User: The target is UPF0125 protein N789_00520, from Xanthomonadaceae.

Target sequence: MDAPRLRIEVVFALPDRAWHVPLDLPAGATVGEALAHADLDAKVPGWREATVALAIFSRPATSETVLHDGDRIELVRALRTDPKQARRERAGGKEKRRE

Starting binder: MTAKEAFDKIVKKVEKESKSDKDYYYMLERELKKLGKKYSLEEILDLIDELLEDMEKSEDMTSMAILIQTALDIFAKVFGPEFPIRFYEQ

Model: Every structure and outcome here comes from prediction rather than experiment.

User: What do Y25->L, L52->N and I85->R do to the binder?

Model: This variant is predicted to be very harmful. In binder helix 2, Y25 lies against target F57 and hydrogen-bonds to target R72; leucine reaches only F57. In helix 3, N52 keeps target L79 but loses T81, while R85 finds no steady partner. The pose shifts, perhaps because both patches offer less nonpolar surface.

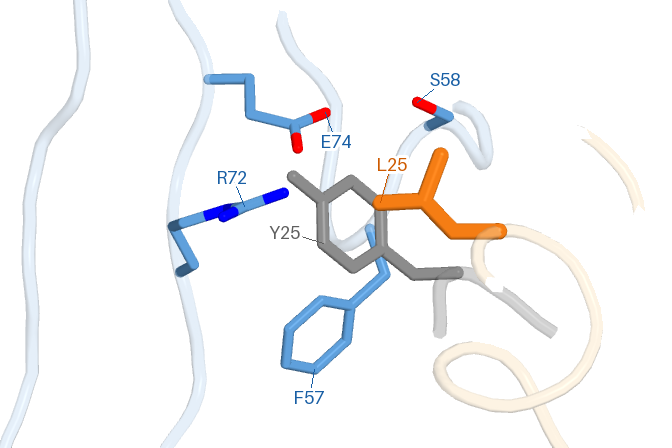
Y25->L near target F57 and R72, with the old side chain gray, the new one orange and target residues blue. The close-ups each come from a single predicted structure, whose polar contacts are dashed; the text follows the consensus of the predictions, so the two can differ.

User: What about E15->N, K22->E and A65->M?

Model: These are predicted to be harmless, with no clear gain. In helix 1, N15 trades a salt bridge to target R59 for a hydrogen bond. E22 still touches target F57, and the longer M65 reaches target V52 and L79. The starting binder remains the working design.

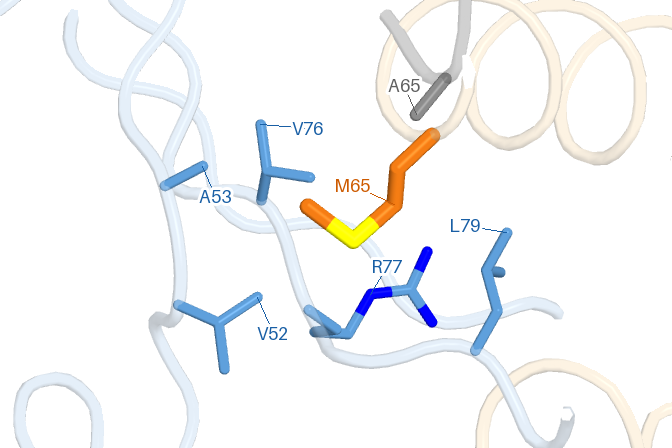
A65->M near target V52 and L79.

User: And S63->G, D73->S and F87->Y?

Model: The combination is predicted to be harmful. In helix 4, S73 loses the salt bridge to target R77, a plausible cause, and G63 gives up a faint touch on target P60. Y87 in helix 5 preserves the backbone hydrogen bond with target R80.

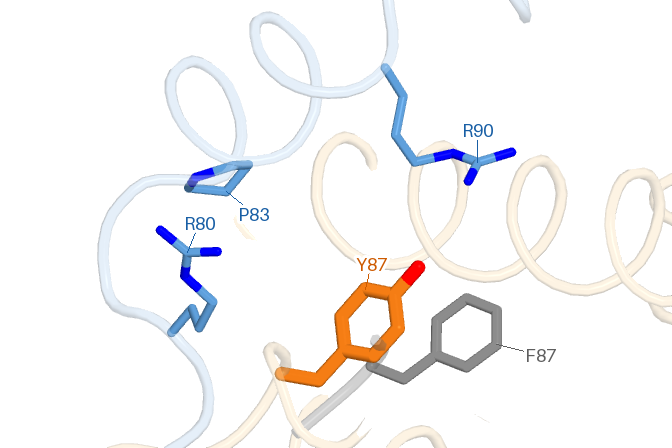
F87->Y near target R80, P83 and R90.

User: How do K22->R, D23->E and E56->F fare?

Model: They are predicted to be neutral. R22 meets target F57 as lysine does, and position 23 has no steady partner either way. F56 in helix 3 settles against target T81 and P83, but brings the variant no evident advantage.

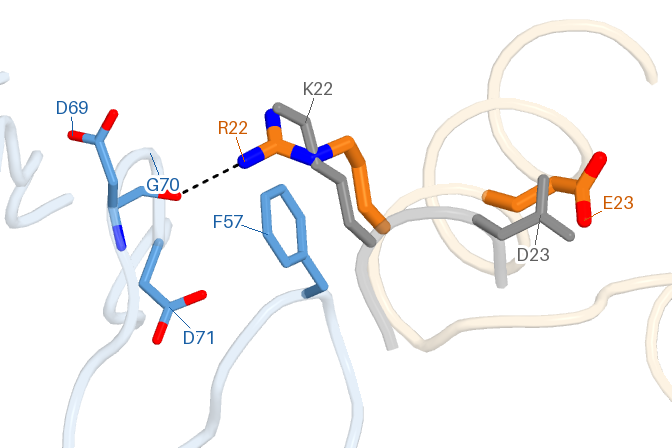
K22->R and D23->E near target F57 and D69.

User: What happens with Y24->L, Q69->W and I85->V?

Model: Together they are predicted to be harmful. Y24 rests on target S58 and R59, whereas leucine only grazes R59. W69 in helix 4 touches target A13 and V76 but lacks glutamine's hydrogen bond to the R77 backbone. V85's closer contact with target P15 apparently cannot compensate.

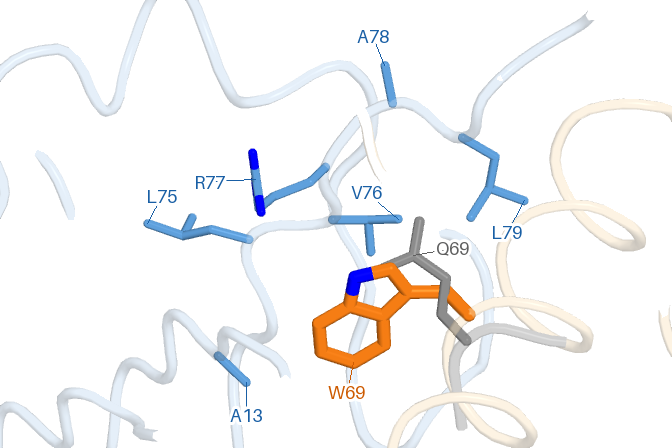
Q69->W near target A13, V76 and R77.

User: Suppose the mutations are E56->K, T70->S and L72->Y.

Model: That variant is predicted to be harmful. In helix 4, S70 still hydrogen-bonds to target S58 but, lacking threonine's methyl, fits less snugly. Y72 gains target P15 and L79, and K56 remains marginal. The contacts give no clear explanation.

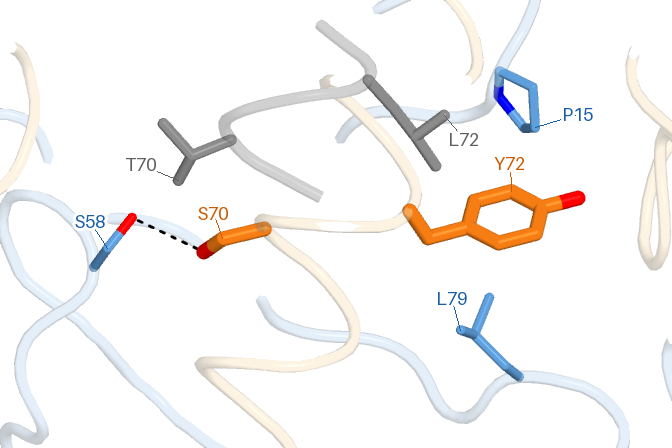
T70->S and L72->Y near target P15, S58 and L79.

User: What of E56->R, Q69->V and Y88->E?

Model: This set is predicted to be severely harmful, and the binder cannot be placed reliably, so its new contacts are unknown. Valine has no polar group to replace Q69's bond to the target R77 backbone. Glutamate also puts a charge where Y88, in the terminal loop, covers target P15, R77 and L79. Either could matter.

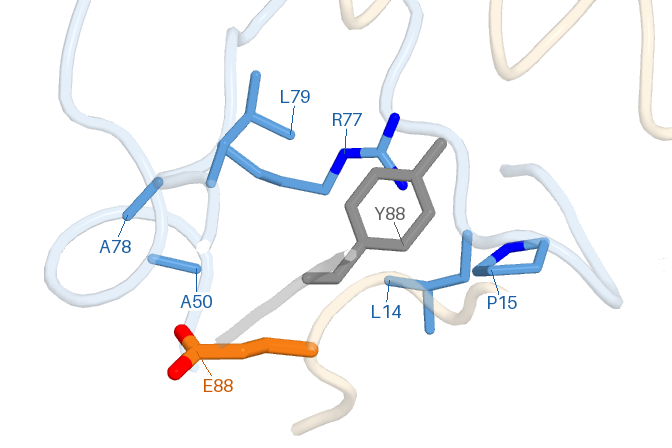
Y88->E near target P15, R77 and L79, with the variant laid onto the earlier design's pose.

User: How about D21->K, Y25->M and Y88->W?

Model: These are predicted to be harmful. K21 in helix 2 puts a positive charge beside target R59, which loses its salt bridges to both binder D21 and E15. M25 touches target F57 and R72 without the hydrogen bond, and W88 loses target L79.

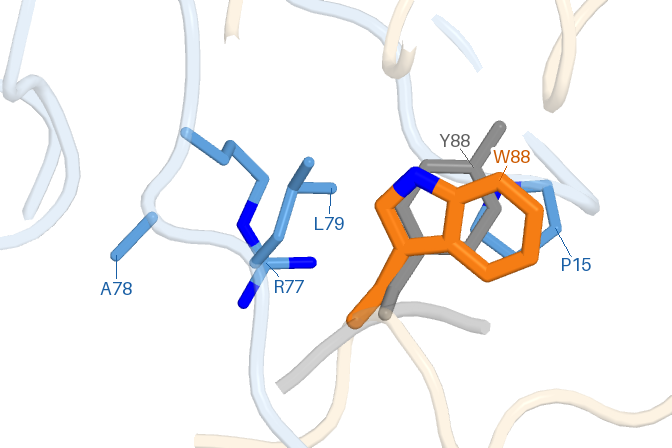
Y88->W near target P15, R77 and L79.

User: And Y24->R, L45->A and Y88->F?

Model: This variant is predicted to be helpful and becomes the working design. R24 hydrogen-bonds to the backbone of target F57 and S58, which may outweigh sitting near the like-charged R59. F88 releases target P15 but keeps a ring against R77 and L79. Position 45 has no steady target contact before or after. No mutation can be credited alone.

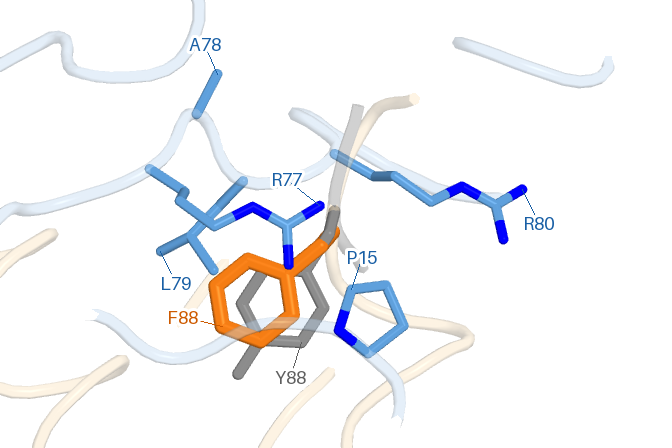
Y88->F near target P15, R77 and L79.

User: From there, what do L52->D, E56->T and E89->D do?

Model: They are predicted to be harmful. D52 abandons target L79 for a salt bridge with R80, and T56 loses a hydrogen bond to the target D82 backbone. The pose shifts, and backbone bonds from binder 86 and 87 to target R80, and from 89 to A78, disappear. The new salt bridge seems a poor exchange.

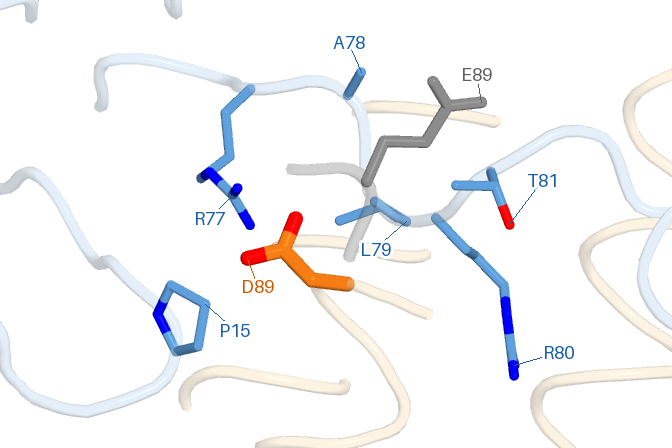
E89->D near target A78, L79 and R80.

User: What about D21->E, I68->L and P81->V?

Model: The trio is predicted to be strongly harmful. E21 keeps the salt bridge to target R59 and L68 stays on target L79, while V81 loses a slight touch on target P15. Yet the pose moves, breaking the backbone bonds to target R80. Replacing a rigid loop proline may unsettle helix 5, though that is speculative.

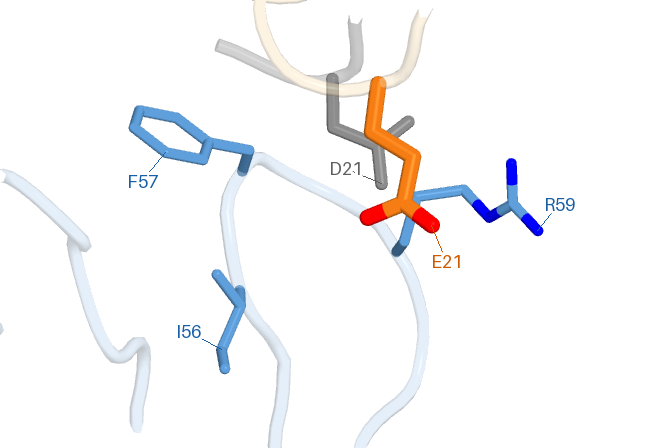
D21->E near target F57 and R59.

User: How do M55->Q, T70->E and F87->W compare?

Model: They are predicted to be harmful. Polar Q55 in helix 3 loses methionine's contact with target L79. E70 retains the hydrogen bond to target S58 but not the close fit. W87 holds its backbone bond, although binder E89 detaches from target A78.

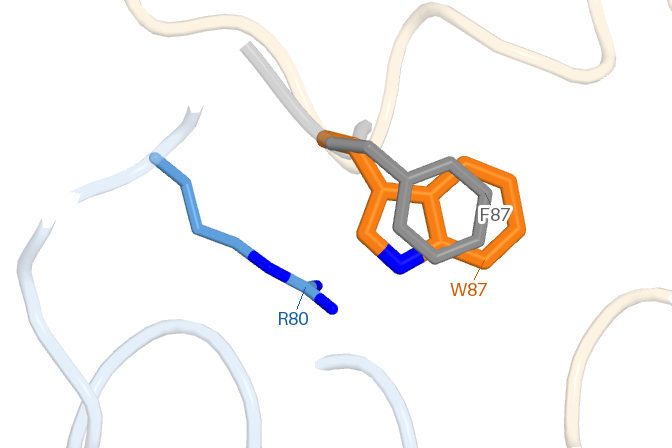
F87->W near target R80, with the old binder laid onto the new pose.

User: And D49->N, S63->P and F87->I?

Model: This combination is predicted to be harmful. The pose shifts, I87 loses the backbone bond to target R80, and binder F88 leaves target R77 and L79. N49 only brushes the target's P83, A86 and R90. P63 has no steady partner and might also distort helix 4.

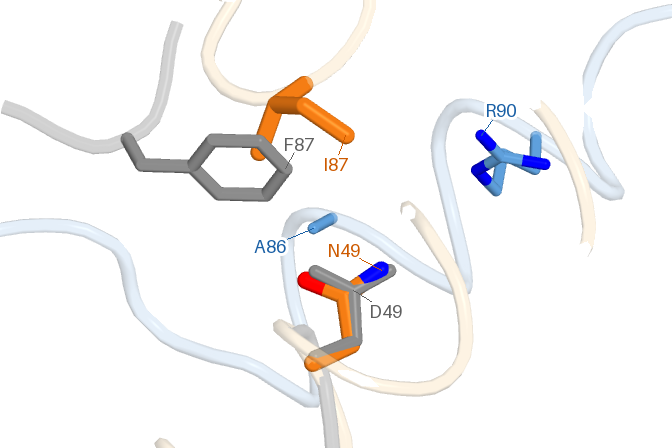
F87->I and D49->N near target A86 and R90, with the old binder laid onto the new pose.

User: What comes of Q69->N, D73->E and R86->P?

Model: These are predicted to be helpful, giving a new working design. The shorter N69 drops a bond to the target L75 backbone but keeps the one to R77. Position 73, by now only grazing target A13, reaches R72 as glutamate and forms a salt bridge. P86 gives up its backbone bond to target R80, while binder D46 and D49 pair with target R87. The added charge pairs may explain the gain.

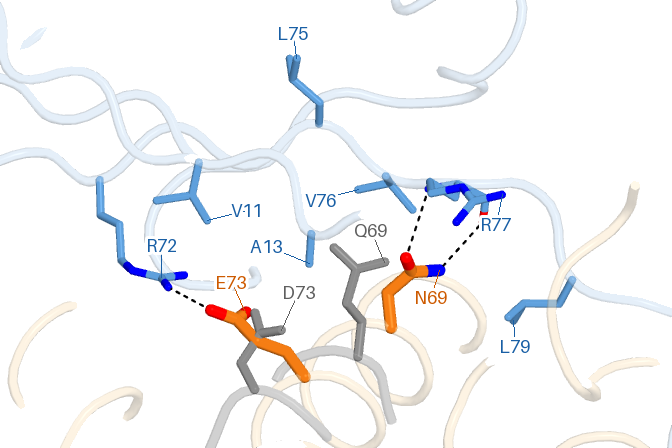
Q69->N and D73->E near target R72, V76 and R77.

User: What about L72->V, V78->E and F79->I?

Model: They are predicted to be harmful. V72 loses a faint contact with target L79, and binder positions 78 and 79 have no steady target partners. The interface explains little; helix 4 may fit less well within the binder.

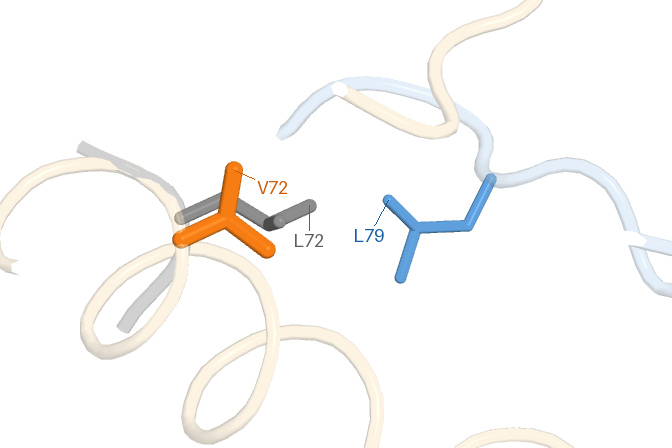
L72->V near target L79.

User: And Y25->F, N69->E and F79->I?

Model: This variant is predicted to be harmless but no better, so the working design stands. F25 keeps target F57 and R72 without the hydrogen bond, suggesting the hydroxyl is dispensable. E69 retains the bond to the target R77 backbone and adds contact with L79, while binder M55 loses L79 and D46 loses its salt bridge. I79 again has no steady target contact.

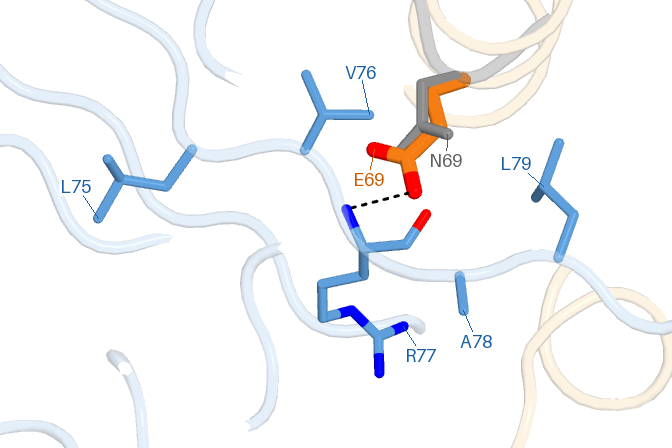
N69->E near target V76, R77 and L79.

User: Which design is best overall, and what does this target want?

Model: The best carries Y24->R, L45->A, Q69->N, D73->E, R86->P and Y88->F. It is predicted to be far better than the start, with a confidently modelled interface.

Final binder: MTAKEAFDKIVKKVEKESKSDKDRYYMLERELKKLGKKYSLEEIADLIDELLEDMEKSEDMTSMAILINTALEIFAKVFGPEFPIPFFEQ

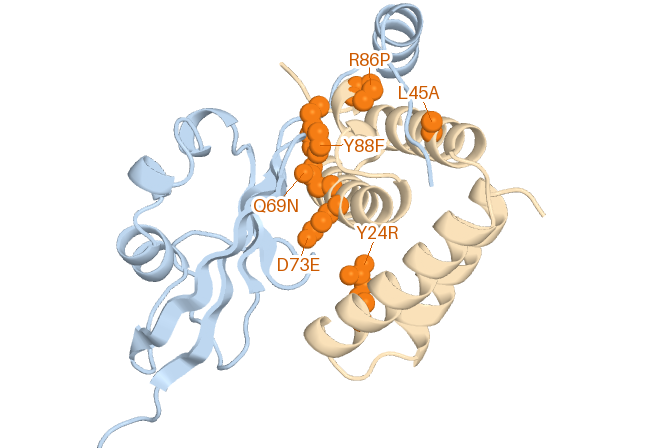
The whole final complex, with the target pale blue, the binder pale orange and side chains that differ from the start as orange spheres.

The predictions favor nonpolar side chains around target L79, supplied by binder L52, M55, I68 and F88, with I66 against target A55, P60 and V76. They favor an aromatic ring at binder 25 beside target F57, threonine at 70 against target S58, and a polar side chain at 69 that can bond to the target R77 backbone. Acidic residues suit the target's arginines: binder E15 and D21 at R59, E73 at R72, and D46 and D49 at R87. The binder's tail, at F87 and E89, pairs with the backbone of target R80 and A78.

Because mutations come in groups, the cautions are inferences. The predictions argue against polar replacements at binder 52, 55 or 88, a positive charge at 21, nonpolar residues at 69, and changes that pull the tail off the target backbone.